# Side-chain replacements in a minibinder against a response regulatory domain

This site asks a binder to cover exposed hydrophobic side chains while also accommodating a lysine set among aspartates and an acidic rim. The target is a response regulatory domain-containing protein from Actinomycetes, and the binder is a helical miniprotein of 75 residues. All structures and binding outcomes described here come from a predictive model, and none is measured.

Target sequence: MRCLIVDDSAAFRAAATSMLERAGFDVVGIASTEAEALSCAQQLHPDVILLDIDLGAESGFDVAQALHRAGPPEPSVILISTHDEQDFADLIADSPALGFLPKFALSPESILKLVRS

Starting binder: PSPETRVRLAFLEQMAAEIDELGRDLPGDPAVRKLKALYRYMHALVVAEDPAADETYEELQGVLRVVRRKRRAAQ

The two are predicted to dock like this:
């Protein structure tokens, strides 16, 4: 499974990359902005994008919309956050993203559960 | 520590920054003091890879939600 990680925290990107690669995922790229995420998605064709809702000045909800509007082939976008799902319930429900995982619950198993559901 | 624990520690670093900001915005608030105590307890459980961290996370998120609401009401 080819993964792109979109997050503006270097520590989180490094930890998530290590966790996923040890589980046999291929982390094909990292990004910290909308522009980088769109460029990486087009160049690398990831299967799954882990997308932080809080990208500093930018919103992961806007990035998810931009990725969806870019059209096929469309990666599975999973929103991630330091917040719980109920904090963004309406925005998550309206998003083209596949689902949401709090960063505290992020694991290879929780990602696969969403992708295979 | 396990890879998943490393991810949780990176998450806790981000949470600590938010708790510090909330403390500056709500000085002396008892809910903020409870939040800091829960954070310290959860951090110790995560370092120990203790599964009680999951239950403590849920309690901490509940308190954090209350404190976030208080800050929005004060603004």
């Amino acid at each position: 499974m080819r993964c792109l990680i979109v997050d503006d925290s270097a520590a989180f990107r490094a930890a998530a990359t290590s966790m996923l690669e040890r589980a046999g995922f291929d982390v094909v790229g990292i990004a910290s902005t909308e522009a980088e995420a769109l460029s990486c998605a087009q160049q690398l064709h990831p299967d799954v994008i882990l997308l932080d809702i809080d990208l500093g000045a930018e919103s992961g909800f806007d990035v998810a919309q931009a990725l969806h509007r870019a059209g096929p082939p469309e990666p599975s976008v999973i929103l991630i956050s330091t917040h719980d799902e109920q904090d963004f319930a309406d925005l998550i429900a309206d998003s083209p993203a596949l689902g949401f995982l709090p960063k505290f619950a992020l694991s290879p198993e929780s990602i696969l559960k969403l992708v295979r559901s | 520590p396990s890879p998943e624990t490393r991810v949780r520690l990176a998450f806790l670093e981000q949470m600590a920054a938010e708790i510090d900001e909330l403390g500056r915005d709500l000085p002396g608030d008892p809910a903020v003091r409870k939040l800091k105590a829960l954070y310290r307890y959860m951090h110790a459980l995560v370092v120990a890879e203790d599964p009680a961290a999951d239950e403590t996370y849920e309690e901490l998120q509940g308190v954090l939600r209350v404190v976030r609401r208080k800050r929005r009401a004060a603004q």

Binder helix 1 lies across target F12, A15 and M19 and extends to target T82, K103 and F104. Helix 2 also touches target F104, while helix 3 follows the target's rim from T82 to D87. Each design modifies the working design, the best so far, which is initially the starting binder.

## Helix 1 and the pocket around target K103

Q14V+Y57K is predicted to weaken binding greatly and is set aside. Binder Q14 originally hydrogen-bonds to target K103, while binder Y57 hydrogen-bonds to target D84 and rests against F104. The variant cannot be placed with confidence. Losing these interactions is a plausible cause, although the two replacements cannot be judged separately.

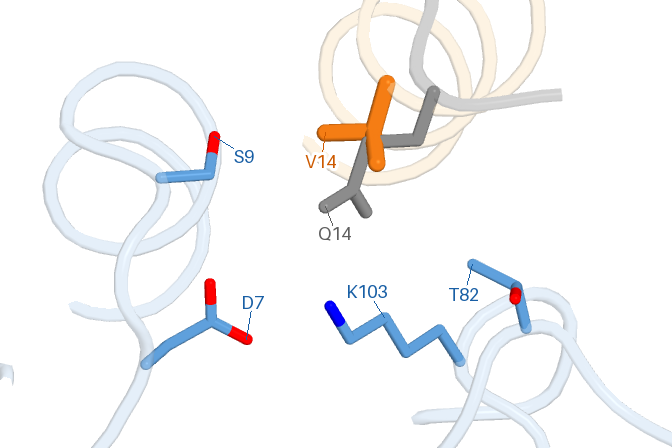
Binder Q14V, with the old side chain in gray, the new one in orange, and target D7, S9, T82 and K103 in blue. These views use one predicted model apiece and draw its polar contacts as dashes; the text follows the consensus of the predictions, so the two can differ.

Q14E+A53M is expected to help and becomes the working design. Binder E14 forms a salt bridge with target K103 where glutamine offered a hydrogen bond, despite approaching the like charges of target D7, D8 and D52. Binder M53 settles against target F104, which alanine only grazed, as binder V46 loses that contact. Either replacement could supply the gain.

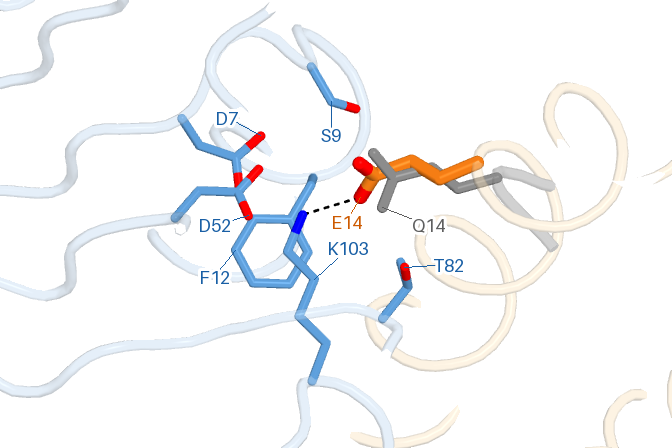
Binder Q14E among target D7, S9, F12, D52, T82 and K103.

For E14T+R68L the predicted effect is negative, so neither replacement is kept. Binder T14 still touches target T82 but cannot form the salt bridge to K103. Binder L68 only brushes target H83, whereas arginine lay against it, hydrogen-bonded to it and paired with D87. A new hydrogen bond from binder E18 to target H83 apparently does not compensate.

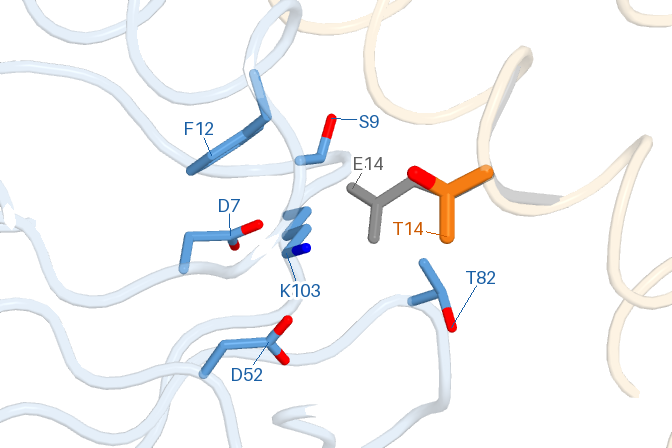
Binder E14T with target D7, S9, D52, T82 and K103.

By the model, E14Y+R65I is far less likely to bind, and it is dropped. It removes the charges that pair binder E14 with target K103 and binder R65 with target D84 and D87. No reliable complex emerges to show where the new side chains would sit.

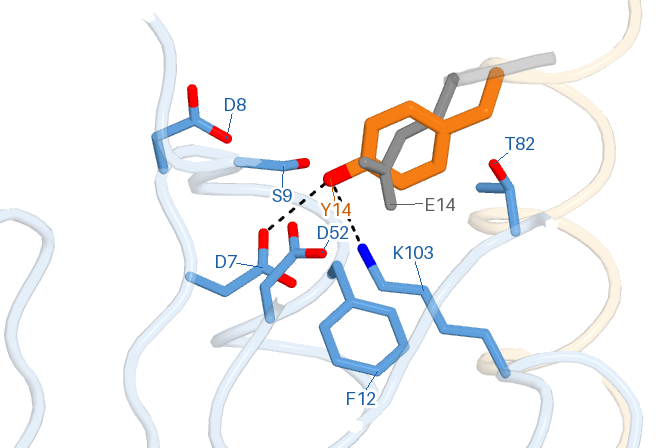
Binder E14Y with target D7, D8, D52, T82 and K103.

A10V is expected to hurt, and alanine stays. Both side chains touch target A11 and F12, so the local contacts do not explain the result. Binder E14 does lose contact with target S9 and moves away from D8 and D52, suggesting that the branched valine shifts the helix.

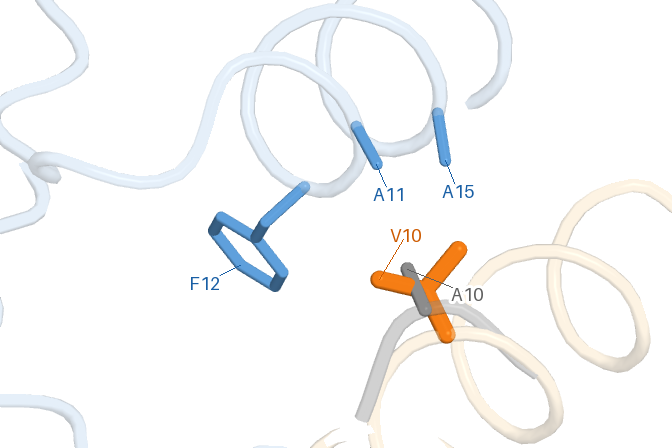
Binder A10V beside target A11, F12 and A15.

E14Y alone has a strongly negative predicted effect and is rejected. The model again finds no dependable binding arrangement, even with binder R65 intact. Tyrosine cannot form a salt bridge with target K103, and its ring is probably too large for the space between target S9, T82 and K103.

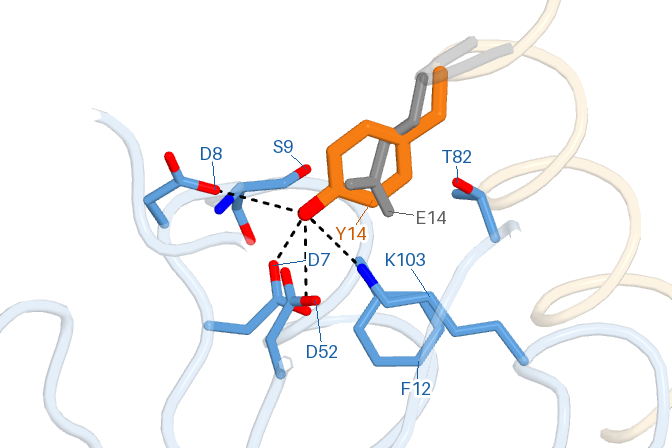
Binder E14Y among target D7, D8, S9, F12, D52, T82 and K103.

## The surfaces around target F104 and M19

F11P is predicted to weaken binding sharply, so phenylalanine is retained. Binder F11 lies against target T82, K103 and F104, and proline no longer reaches F104. Proline also lacks the backbone amide hydrogen that a helix needs. Distortion of helix 1 would fit the accompanying changes, in which binder V7 leaves target F12 and binder A10 leaves target A11.

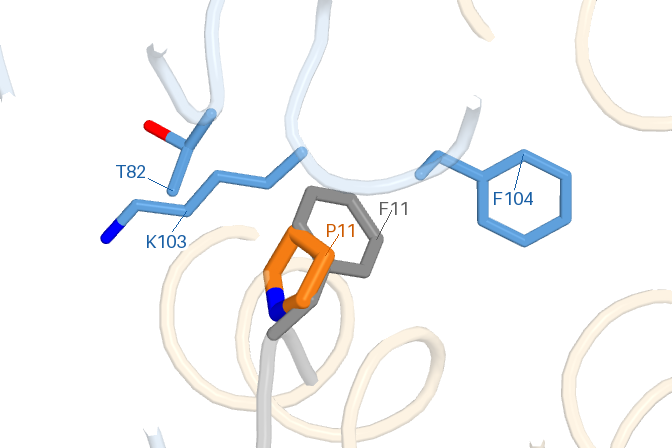
Binder F11P facing target T82, K103 and F104.

With E4D the predicted effect is negative, and the working design stands. Near the start of helix 1, binder E4 rests on target M19, while the shorter aspartate only skims target M19, S107 and P108. Its lower helix propensity may contribute, but the contacts do not settle the cause.

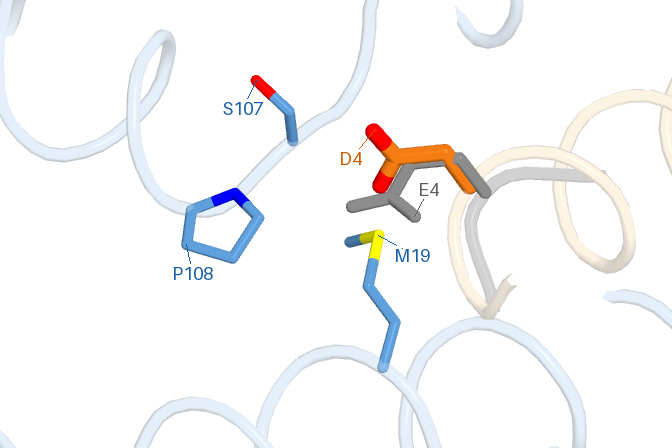
Binder E4D near target M19, S107 and P108.

M53W+Q61Y is expected to hurt severely and is discarded. In the working design's helix 3, M53 covers target F104, and binder Q61 hydrogen-bonds to the backbone of target T82 while touching D84. The variant has no trustworthy pose. Crowding by either aromatic ring is a possible explanation.

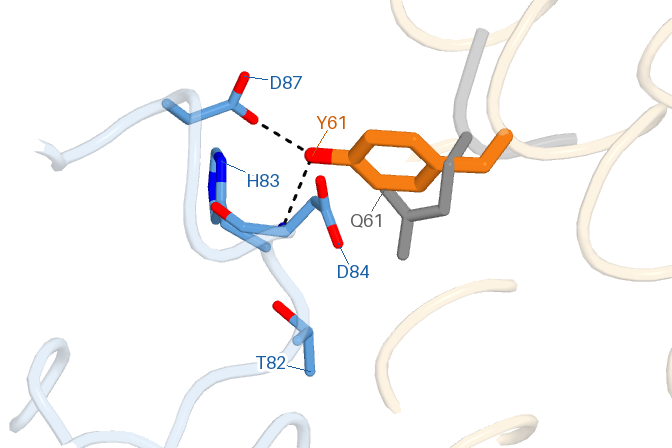
Binder Q61Y beside target T82, H83, D84 and D87.

A10M+E14Y+M53Y+Y57L is much less likely to bind, by the model, and is not carried forward. The replacements alter the binder side chains facing target F12, K103, F104 and D84, and the complex cannot be modelled reliably. Because E14Y alone produces a large predicted loss, this design says little about the others.

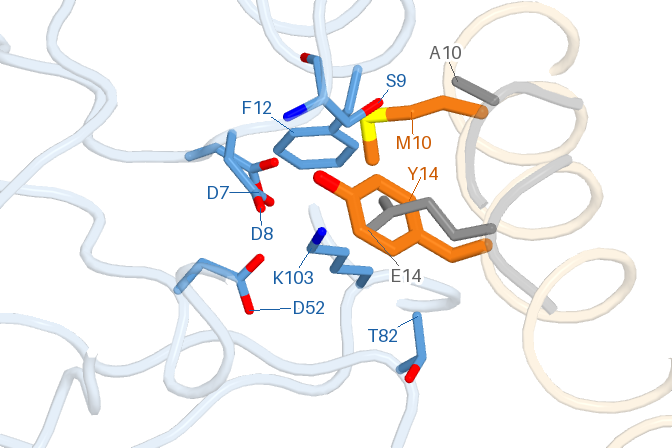
Binder E14Y+A10M, laid onto the earlier design's pose, with target D7, S9, F12, D52, T82 and K103.

## The target H83 loop and the interface edges

R68M is predicted to strengthen binding and enters the working design. This helix 3 methionine stays against target H83, giving up arginine's hydrogen bond to it and the salt bridge to target D87. Binder E18 now hydrogen-bonds to target H83, and binder Q61 gains contact with that histidine and a hydrogen bond to the backbone of target D84. A flexible, neutral side chain may let these neighbours fit the loop more closely. Farther away, binder E4 loses its contact with target M19.

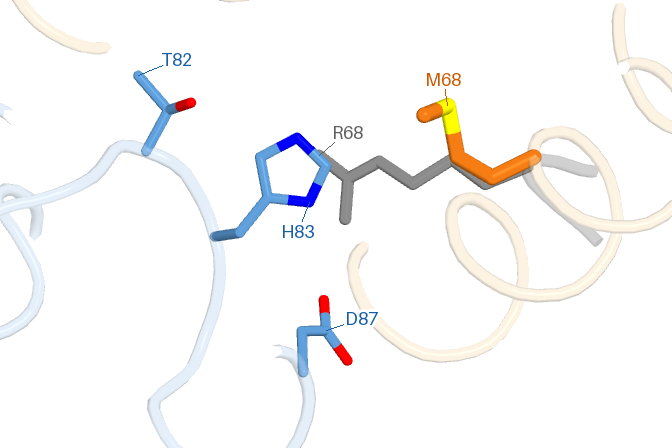
Binder R68M with target T82, H83 and D87.

E4V+Y41R+M42L+M53A has a positive predicted effect, and the whole set is adopted. Binder V4 lightly touches target M19, L106 and S107 and removes a negative charge near target E109. On binder helix 2, position 41 makes no persistent target contact before or after, and L42 preserves the contact with target F104. Restoring binder A53 largely vacates that ring, which binder V46 touches again. Binder M15 and E18 also gain contacts with target T82. No single replacement can be credited.

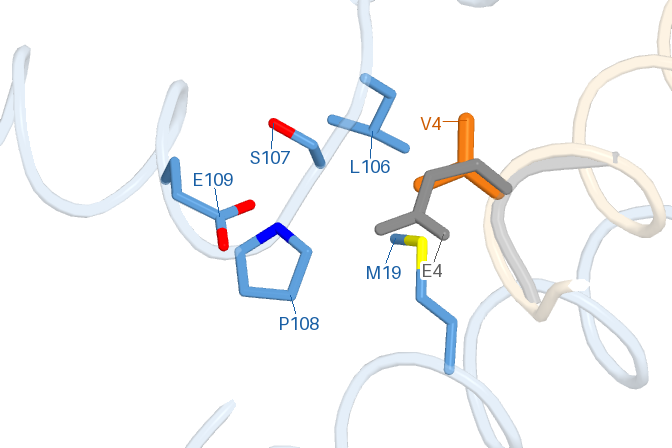
Binder E4V near target M19, L106, S107, P108 and E109.

## The hydrophobic centre and the acidic rim

F11R+Y57L is expected to hurt greatly and is set aside. Binder R11 reaches the same target residues as phenylalanine and adds a hydrogen bond to the backbone of target T82. Binder L57 keeps target F104 but loses both the contact and the hydrogen bond with D84. The cost may lie in placing a positive charge beside target K103, in losing the tyrosine's interactions, or in both.

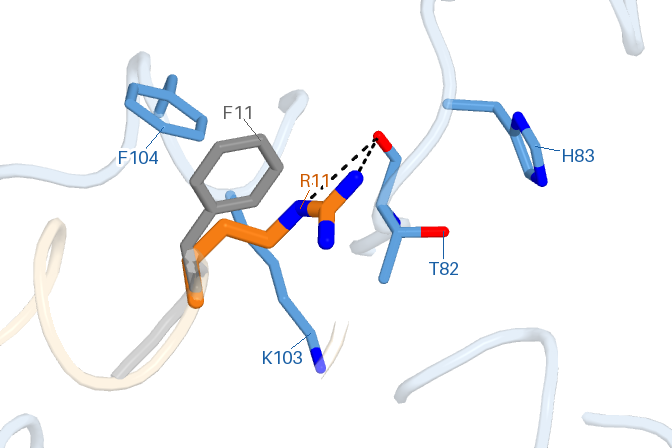
Binder F11R facing target T82, H83, K103 and F104.

V7M makes binding less likely, by the model, so valine remains. Methionine retains target F12, A15 and M19 and extends to A16 and L106. However, binder F11 loses target K103, and binder M15 and E18 lose their interactions with target T82. The longer side chain may prop helix 1 away from these partners.

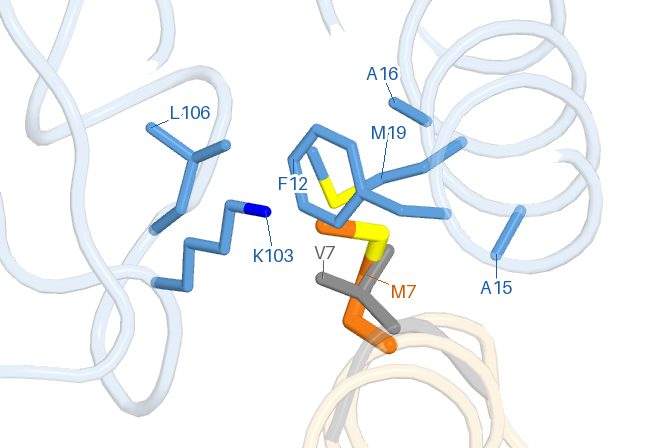
Binder V7M among target F12, A15, A16, M19, K103 and L106.

E58R+Q61M leaves predicted binding about the same and is not adopted. Binder R58 removes a like charge near target D84 without finding a lasting partner. Binder M61 still lies against target H83 and D84 but lacks glutamine's hydrogen bonds to the target backbone, while binder R65 gains a salt bridge to target D84. Gains and losses may cancel.

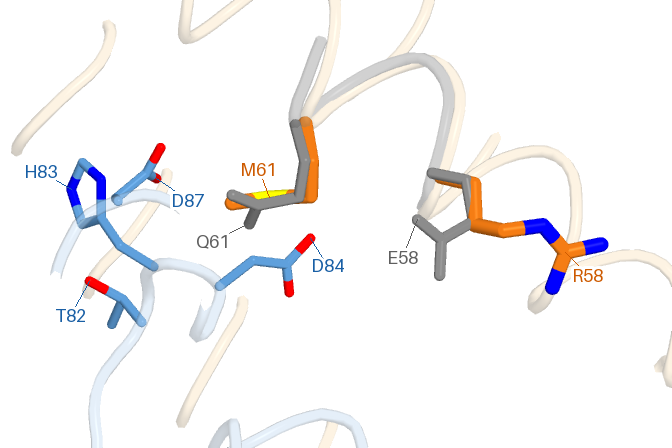
Binder E58R+Q61M beside target T82, H83, D84 and D87.

For R8K+A44I the predicted effect is roughly neutral, and the working design is unchanged. Binder K8 touches target F104 as arginine does but drops the hydrogen bond to its backbone, suggesting that this bond is dispensable. Neither alanine nor isoleucine at binder position 44 engages the target consistently.

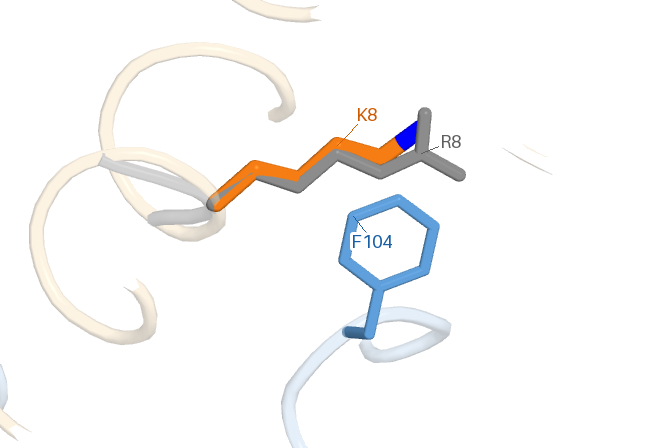
Binder R8K beside target F104.

## The complete interface

The best design carries E4V+Q14E+Y41R+M42L+R68M. By the model it is far more likely to bind than the starting binder, and its interface is predicted with confidence.

Final binder: PSPVTRVRLAFLEEMAAEIDELGRDLPGDPAVRKLKALYRRLHALVVAEDPAADETYEELQGVLRVVMRKRRAAQ

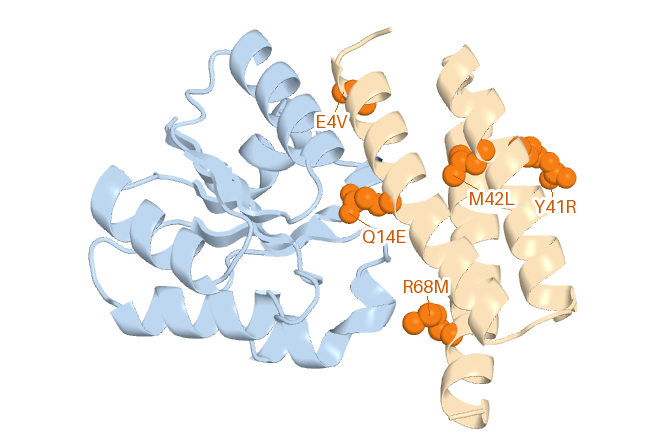
The final complex, with the target in pale blue, the binder in pale orange, and side chains that differ from the start as orange spheres.

The predictions favor a closely seated binder helix 1. Compact V7 and A10 face the target helix bearing F12, aromatic F11 spans target T82, K103 and F104, and the carboxylate of binder E14 pairs with target K103. Nonpolar binder L42 and V46 join Y57 around target F104. Along the target's T82 to D84 loop, the preferred arrangement has hydrogen bonds from binder E18, Y57 and Q61, with neutral M68 against target H83. Binder R65 supplies a positive charge for target D87.

The predictions disfavor tyrosine at binder position 14, proline at 11, aspartate at 4, and the added bulk of methionine at 7 or valine at 10. Arginine at 11, loss of Y57 and aromatic rings at 53 and 61 also warrant caution, although they appear only in combination with other replacements.